Editing a minibinder against a cyanobacterial DUF86 protein

Our target is a DUF86 domain-containing protein from Cyanobacteriota, or possibly one domain of it: MSGDKDLIYLHHILECIEVVEGYTAKGKDDFFNNTLVQDGVLRRLQIMAESTQRLSDRLKAQAPNVDWRALSGFRNILVHDYLGGISLSRVWDAVENNLPILKQEVQLMLNDFGKGEV

Our starting binder is: SMFEALAAFFALILAPDEELRRELKRAFREARGGDPRAIRNFLSVLQRAQEDFAEKGEELEEEDRRQ

A model of the two together, with the target as the first chain:
């Protein structure tokens, strides 16, 4: 009861990253001037957080340095403070500088699932 | 690992303490090369950031449940 659902949620995470990359491909000025792009990025971040929470306990146990209550807290903050002002400048900075690293890590984990020649 | 990268990515957006956020941003960048000292420092900073989020998230969840 583990690998198949984890693969679904990992693919959801990768898809969200790729969608965010597409939304932000026109650059910083478009992101800050296009509320549709802003809303789409924030929605995809919410989906990423939910997909991460739904990963199996077996997979989560492989990351003892991650406080999974903190990730649940992140999702709760997004829901409660969504209209209260998530910083768009922080969002852009994370997308520009940190999302590529995250994408690489997700791809590496998906590749390990694929080593079973599936 | 992906999980530490996920946690750091979200913390960089939502950290309430700007000084801790900047420290985490630098630590995350320096750890990408795989240096064991840089990774250990990154994990230490990440742990501090996670404690702030865990407390806030539990408070909000408890308020919702008391309804």
């Amino acid at each position: 009861m583990s690998g198949d659902k984890d693969l679904i949620y990992l693919h959801h995470i990768l898809e969200c990253i790729e969608v965010v990359e597409g939304y932000t491909a026109k650059g910083k000025d478009d992101f800050f001037n296009n509320t549709l792009v802003q809303d789409g990025v924030l929605r995809r971040l919410q989906i990423m957080a939910e997909s991460t929470q739904r990963l199996s306990d077996r997979l989560k146990a492989q990351a003892p340095n991650v406080d999974w209550r903190a990730l649940s807290g992140f999702r709760n903050i997004l829901v409660h403070d969504y209209l209260g002002g998530i910083s768009l400048s922080r969002v852009w900075d994370a997308v520009e500088n940190n999302l590529p690293i995250l994408k690489q890590e997700v791809q590496l984990m998906l590749n390990d699932f694929g080593k079973g020649e599936v | 690992s992906m999980f530490e990268a996920l946690a750091a990515f979200f913390a960089l957006i939502l950290a309430p303490d700007e000084e801790l956020r900047r420290e985490l941003k630098r630590a995350f960048r320096e750890a990408r090369g795989g240096d064991p000292r840089a990774i250990r420092n990154f994990l230490s900073v990440l742990q501090r950031a996670q404690e702030d989020f865990a407390e806030k998230g539990e408070e909000l969840e408890e308020e919702d449940r008391r309804q």

Every structure and outcome here is computed, and none is measured in an experiment.

We begin by editing the binder from F to M at position 53, in its third helix, where the phenylalanine rests on the target's A70 and I77. The variant is predicted to keep the affinity of the starting design, so we leave the edit behind. Methionine only grazes the target's F74 and I77, while the binder's A7 picks up target V66. The aromatic ring seems dispensable here.

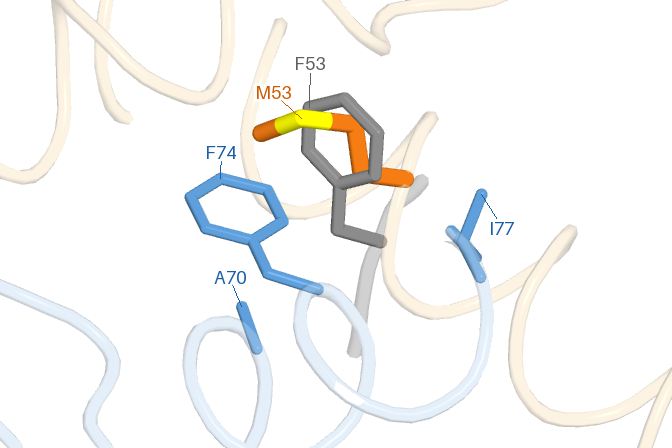
F to M at position 53 beside target A70, F74 and I77, with the old side chain gray, the new one orange and the target's residues blue. These views use one predicted model apiece and draw its polar contacts as dashes; a bond that most other predictions lack is treated as absent in the text.

Round two combines F to W at position 3, L to A at 43 and Q to H at 50. F3, in the first helix, lies against the target's L55, L59, A63, W68 and M109. In the third helix, L43 touches target N65, and Q50 contacts target V66, D67 and A70. The modelled variant performs on par with the best design so far and is set aside. Tryptophan trades the target's W68 and M109 for K60, V66 and L71, alanine nearly lets go, and histidine loses glutamine's hydrogen bond to the D67 backbone. Gains and losses may cancel.

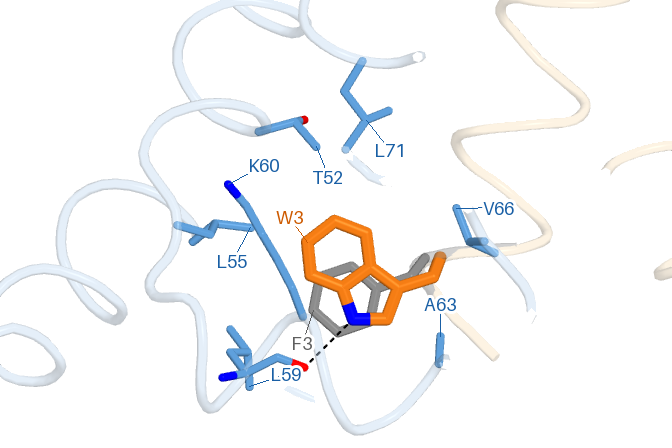
F to W at position 3, among target L55, L59, K60, A63, V66 and L71.

Next comes R to K at position 32, in the second helix, where arginine leans on the target's I101. Predicted engagement remains steady, and we keep arginine. Lysine touches the same residue, probably because either long side chain can lay its carbons against isoleucine.

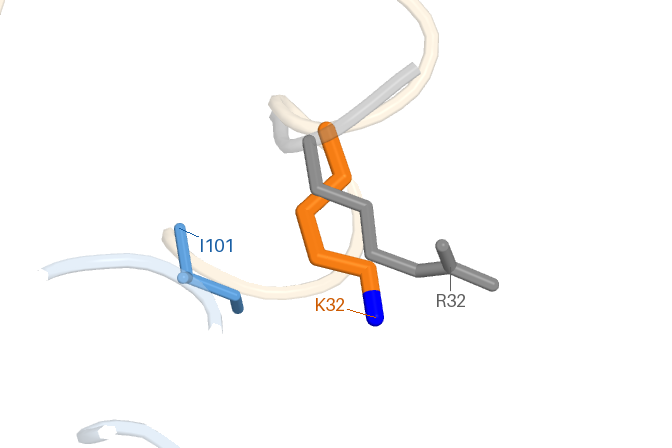
R to K at position 32, next to target I101.

Round four brings M to A at position 2, L to S at 12 and F to I at 53. On the target, M2 reaches L10, E105, V106 and M109, L12 meets N98, and F53 covers A70 and I77. Together the edits produce equivalent predicted binding, and none is kept. Alanine loses only target L10, serine barely makes contact, and isoleucine settles on target F74. These positions appear to tolerate some trimming.

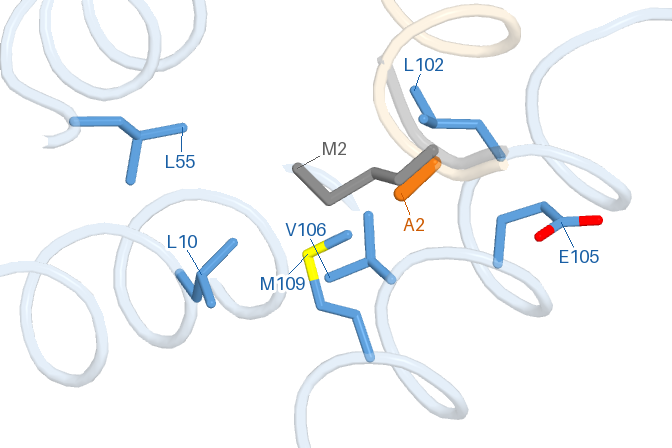
M to A at position 2, with target L10, E105, V106 and M109.

Now we try E to P at position 4, where glutamate sits against the target's V66. Checked in silico, this looks like an upgrade, and it becomes the best design so far. Proline touches the same valine, so the contacts alone don't explain it. Plausibly, its nonpolar ring suits valine better than a charged group does, and proline is comfortable in a helix's first turn.

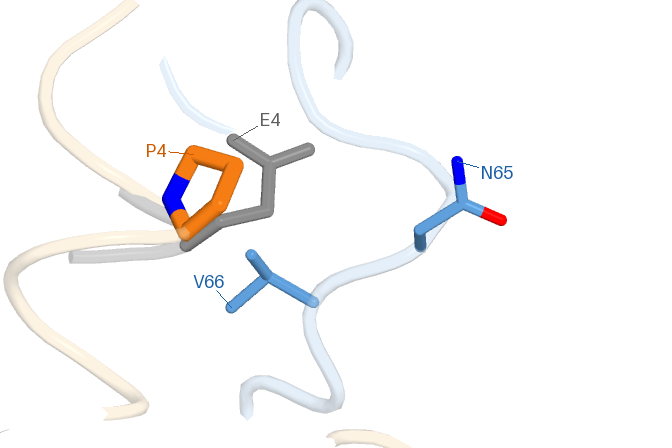
E to P at position 4, beside target N65 and V66.

Round six changes L to H at position 60, where the third helix meets the target's N76, I77 and H80. The variant is expected to retain its affinity, and leucine stays. Histidine keeps the same neighbors, suggesting that this partly polar patch accepts either side chain.

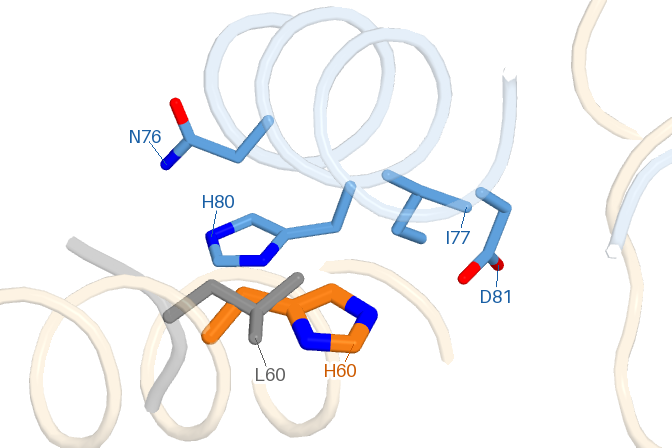
L to H at position 60, near target N76, I77 and H80.

We then pair F to N at position 28 with E to L at 61. F28, in the second helix, rests on the target's N98 and I101, while E61 just brushes target N76. In the prediction, the pair performs about as well as the best design so far, and we pass over it. Asparagine barely reaches N98, and leucine remains marginal at N76. Neither position seems to carry much load.

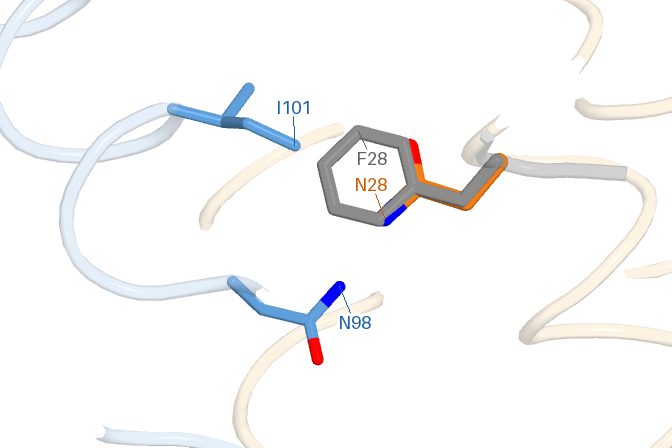
F to N at position 28, with target N98 and I101.

Round eight makes F to Q at position 3 and L to E at 12. Recall that F3 occupies a largely hydrophobic patch of the target, and L12 touches its N98. Modelled engagement fades, so both edits are dropped. Glutamine hydrogen-bonds to the target's L59 backbone but gives up L55 and M109, and glutamate hydrogen-bonds to N98. The new bonds probably cannot repay the lost nonpolar contact. Since serine was tolerated at 12, I suspect position 3, though neither edit is isolated.

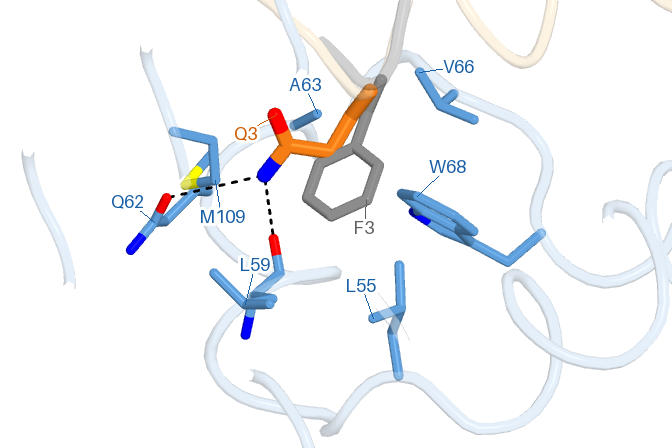
F to Q at position 3, among target L55, L59, A63, W68 and M109.

In round nine we have P to Q at position 4 and E to Q at 18. P4 touches the target's V66, and E18, in the second helix, forms a salt bridge with target R90. The edits produce looser predicted binding and are discarded. Q4 still touches the valine, but neutral Q18 hardly reaches the arginine. Losing the proline, the charge pair or both could be responsible.

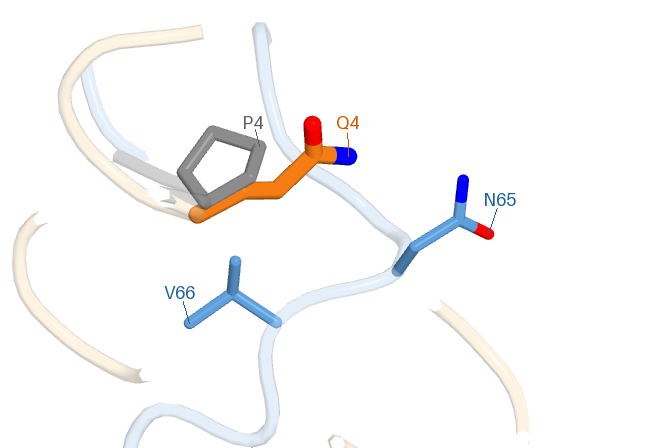
P to Q at position 4, beside target N65 and V66.

Round ten changes S to R at position 1, M to R at 2 and L to I at 12. S1 skims the target's A63, E105 and M109, M2 lies among its L10, E105, V106 and M109, and L12 meets its N98. On the computer this looks like a downgrade, and we keep none of it. R1 finds no stable partner, R2 retains only M109, and I12 preserves its contact. Alanine was tolerated at position 2, so bulky, charged side chains beside this mostly nonpolar patch may be the trouble.

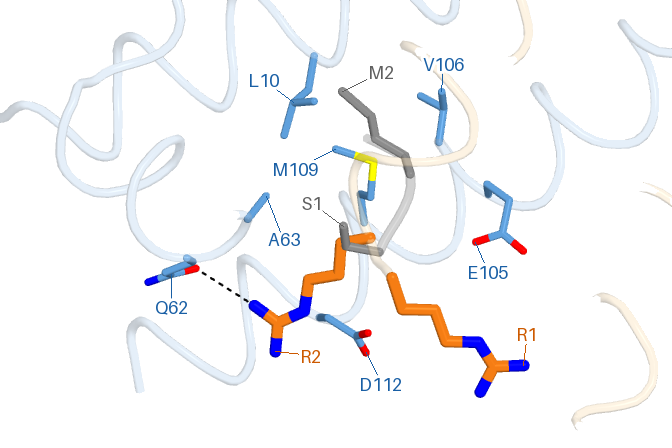
M to R at position 2 and S to R at 1, near target L10, E105, V106 and M109.

Next is E to Q at position 61, where glutamate grazes the target's N76. Predicted affinity holds, and the edit is not adopted. Glutamine is just as peripheral, so removing this charge alone appears to matter little.

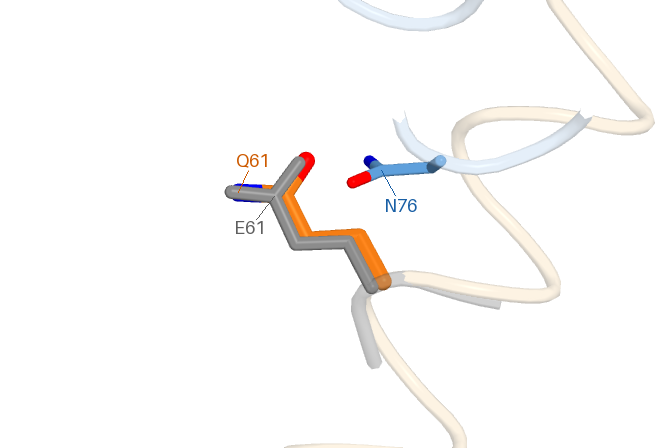
E to Q at position 61, next to target N76.

Round twelve combines A to W at position 15, R to D at 21 and K to F at 56. The backbone of A15, in a loop, hydrogen-bonds to the target's R90. R21 sits against that like-charged arginine and, in the current model, pairs with target D93. K56 touches target I77 and pairs with D81. The variant is predicted to perform worse than the best design so far and is dropped. W15 keeps the backbone bond and D21 gains a salt bridge to R90, but F56 loses contact, and both the binder's position 21 and its K25 lose D93. One new charge pair apparently cannot offset those losses.

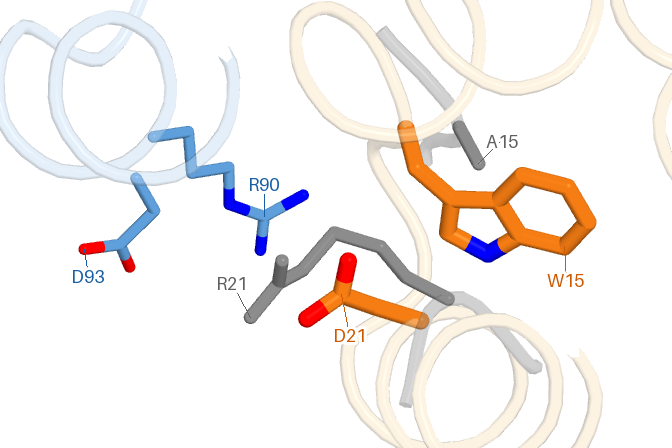
R to D at position 21 and A to W at 15, with target R90 and D93.

We follow with K to E at position 56, on its own, where lysine contacts the target's I77 and D81. Computed engagement stays level, and lysine remains. Glutamate keeps I77 without the salt bridge, suggesting that this bridge alone is worth little.

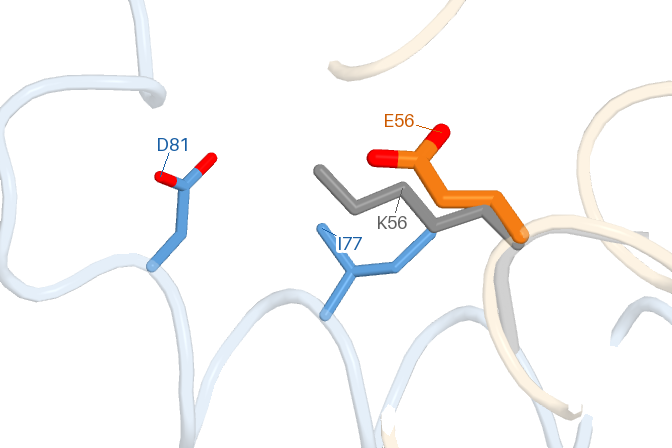
K to E at position 56, near target I77 and D81.

Round fourteen makes S to T at position 1, A to Q at 5 and L to E at 14. S1 is barely in contact, A5 touches the target's L102 and E105, and L14 rests on its F74 and I77. These edits give looser modelled binding and are left behind. Threonine stays marginal, glutamine loses L102, and glutamate puts a charge against F74 and I77. The binder's E58 also loses its salt bridge to target R69. Polar groups on hydrophobic surface are a likely cost, though we cannot apportion it.

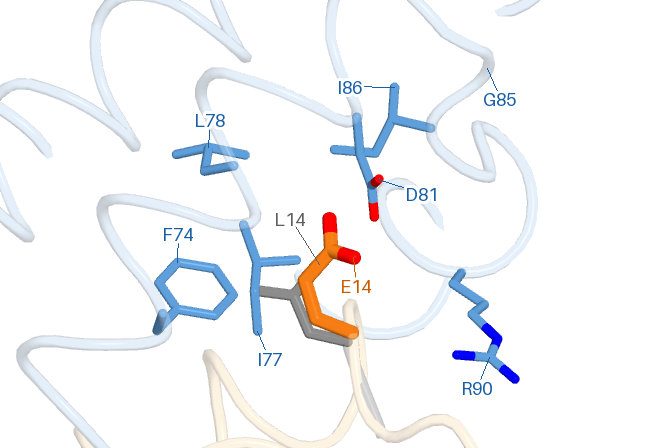
L to E at position 14, with target F74, I77, L78 and R90.

Now take E to D at position 58, in the third helix, where glutamate lies along the target's R69 and forms a salt bridge with it. In silico it looks like a wash, so glutamate stays. The shorter aspartate gives up the packing but keeps the bridge, which may be all this site needs.

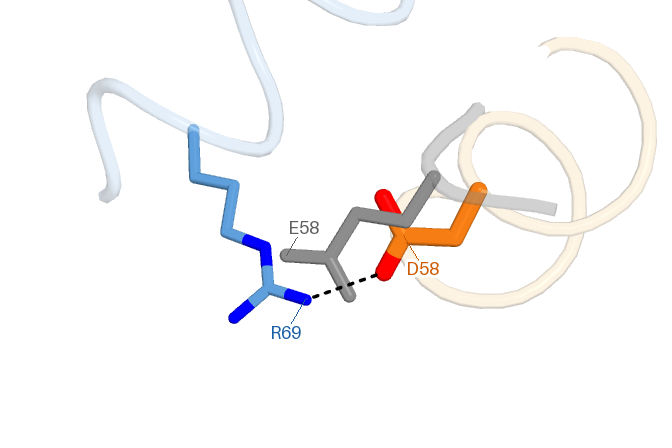
E to D at position 58, facing target R69.

Round sixteen makes A to L at both positions 8 and 15. A8, in the first helix, has no lasting target contact, and A15 bonds to the target's R90 through its backbone. The variant is predicted to gain affinity and becomes the best design so far. L8 only brushes target N98, and L15 keeps the same bond. Elsewhere, the binder's F3 gains target V66 and its Q50 bonds to the target's N65 backbone, while its F28 and D64 each lose a contact. The leucines may subtly reseat the binder, but the contacts offer no clear explanation.

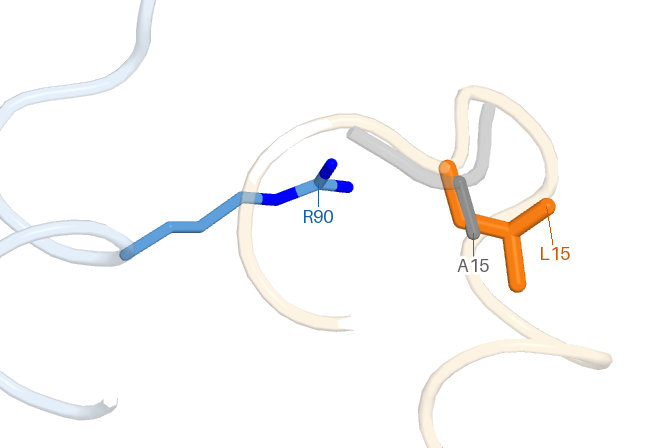
A to L at position 15, beside target R90.

Then come I to L at position 13, P to A at 16 and L to M at 43. I13 nestles against the target's V91 and A94, with a backbone hydrogen bond to R90. P16, in the loop, grazes R90, and L43 touches target N65. In the model, this variant performs worse than the best design so far, and we discard it. L13 shifts from A94 toward R90, the other two keep their contacts, and the binder's F10 loses target L45. Isoleucine's shape may fit better, or proline may be steadying the loop.

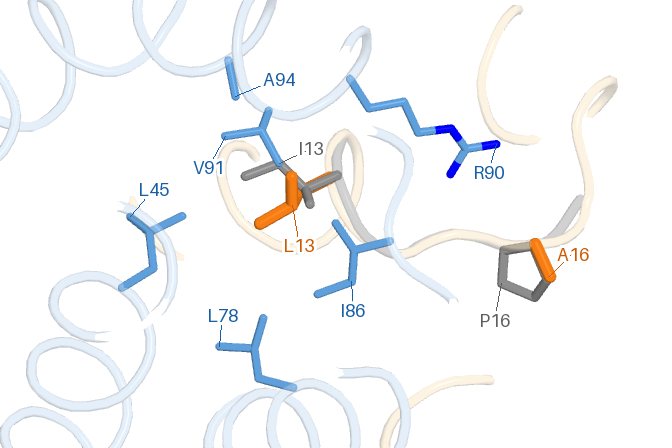
I to L at position 13 and P to A at 16, near target L45, R90, V91 and A94.

Round eighteen returns to F to M at position 53, where phenylalanine now touches the target's A70, F74 and I77. Predicted engagement intensifies, and we carry the edit forward. Methionine settles on F74 and I77, which it only grazed in round one. The binder's A54 gains target A70 and its D64 regains a hydrogen bond to target H80, although its L43 and Q50 lose contacts around target N65 and V66. Flexible methionine perhaps lets the third helix sit better on this altered design. Notice that an edit's value can depend on its background.

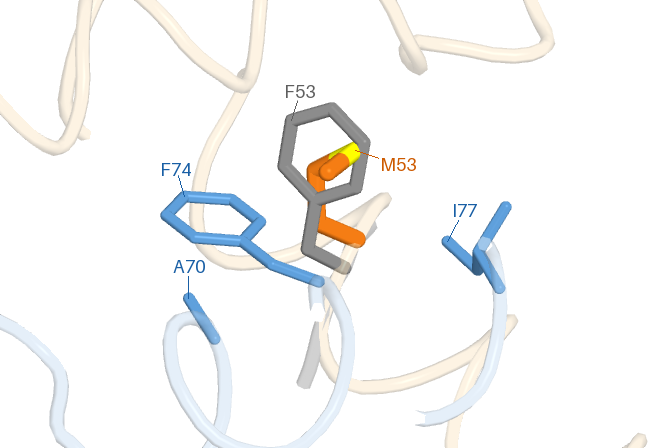
F to M at position 53, with target A70, F74 and I77.

Round nineteen combines Q to R at position 47, E to A at 61 and E to R at 63, all in the third helix. Only E61 reaches the target, lightly, at N76. The edits produce tighter predicted binding and are kept. Neither arginine makes a steady contact and alanine still just grazes N76, so contacts don't explain the gain. A more positive overall charge or a steadier helix might, but no single edit can take the credit.

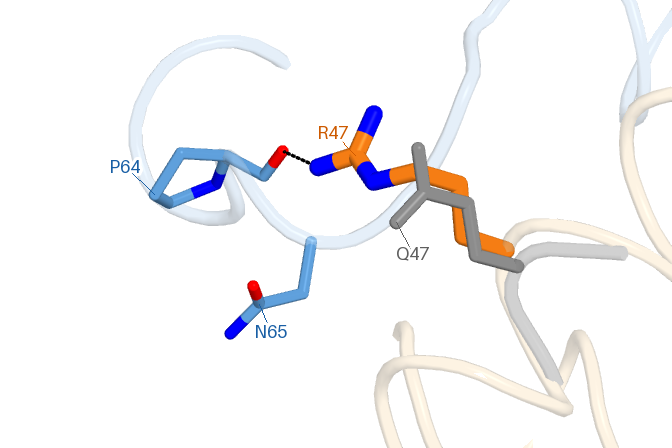
Q to R at position 47, near target P64 and N65.

That variant is the overall best, carrying P4, L8, L15, R47, M53, A61 and R63. It is predicted to bind far better than the starting design, with a confidently modelled interface.

Its sequence is: SMFPALALFFALILLPDEELRRELKRAFREARGGDPRAIRNFLSVLRRAQEDMAEKGEELAERDRRQ

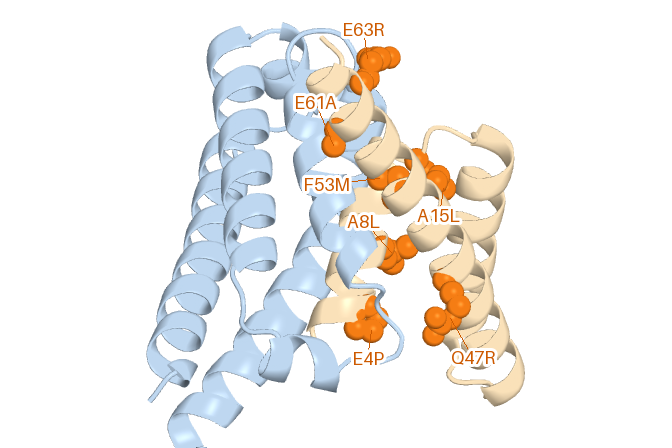
The whole final complex, with the target pale blue, the binder pale orange and side chains that differ from the start as orange spheres.

So what does this target want? The predictions favor a hydrophobic face on the binder's first helix. That means an aromatic residue at position 3 against target L55 and L59, proline at 4 against V66, and nonpolar residues at 2, 5, 13 and 14. The binder's L6, F9 and F10 contact the target extensively too, but were never edited. Leucines at 8 and 15 are favored as a pair.

Around that face, the models support keeping the loop's backbone bond and the acid at 18 toward target R90, an acid at 58 toward target R69, and, in the later background, methionine at 53 against target F74 and I77. Binder positions 28, 32, 56, 60 and 61 appear more forgiving. The predictions disfavor combinations that put polar or charged side chains on the target's hydrophobic patches, or that give up the binder's salt bridges to its R90 or D93, even when new polar contacts form in exchange.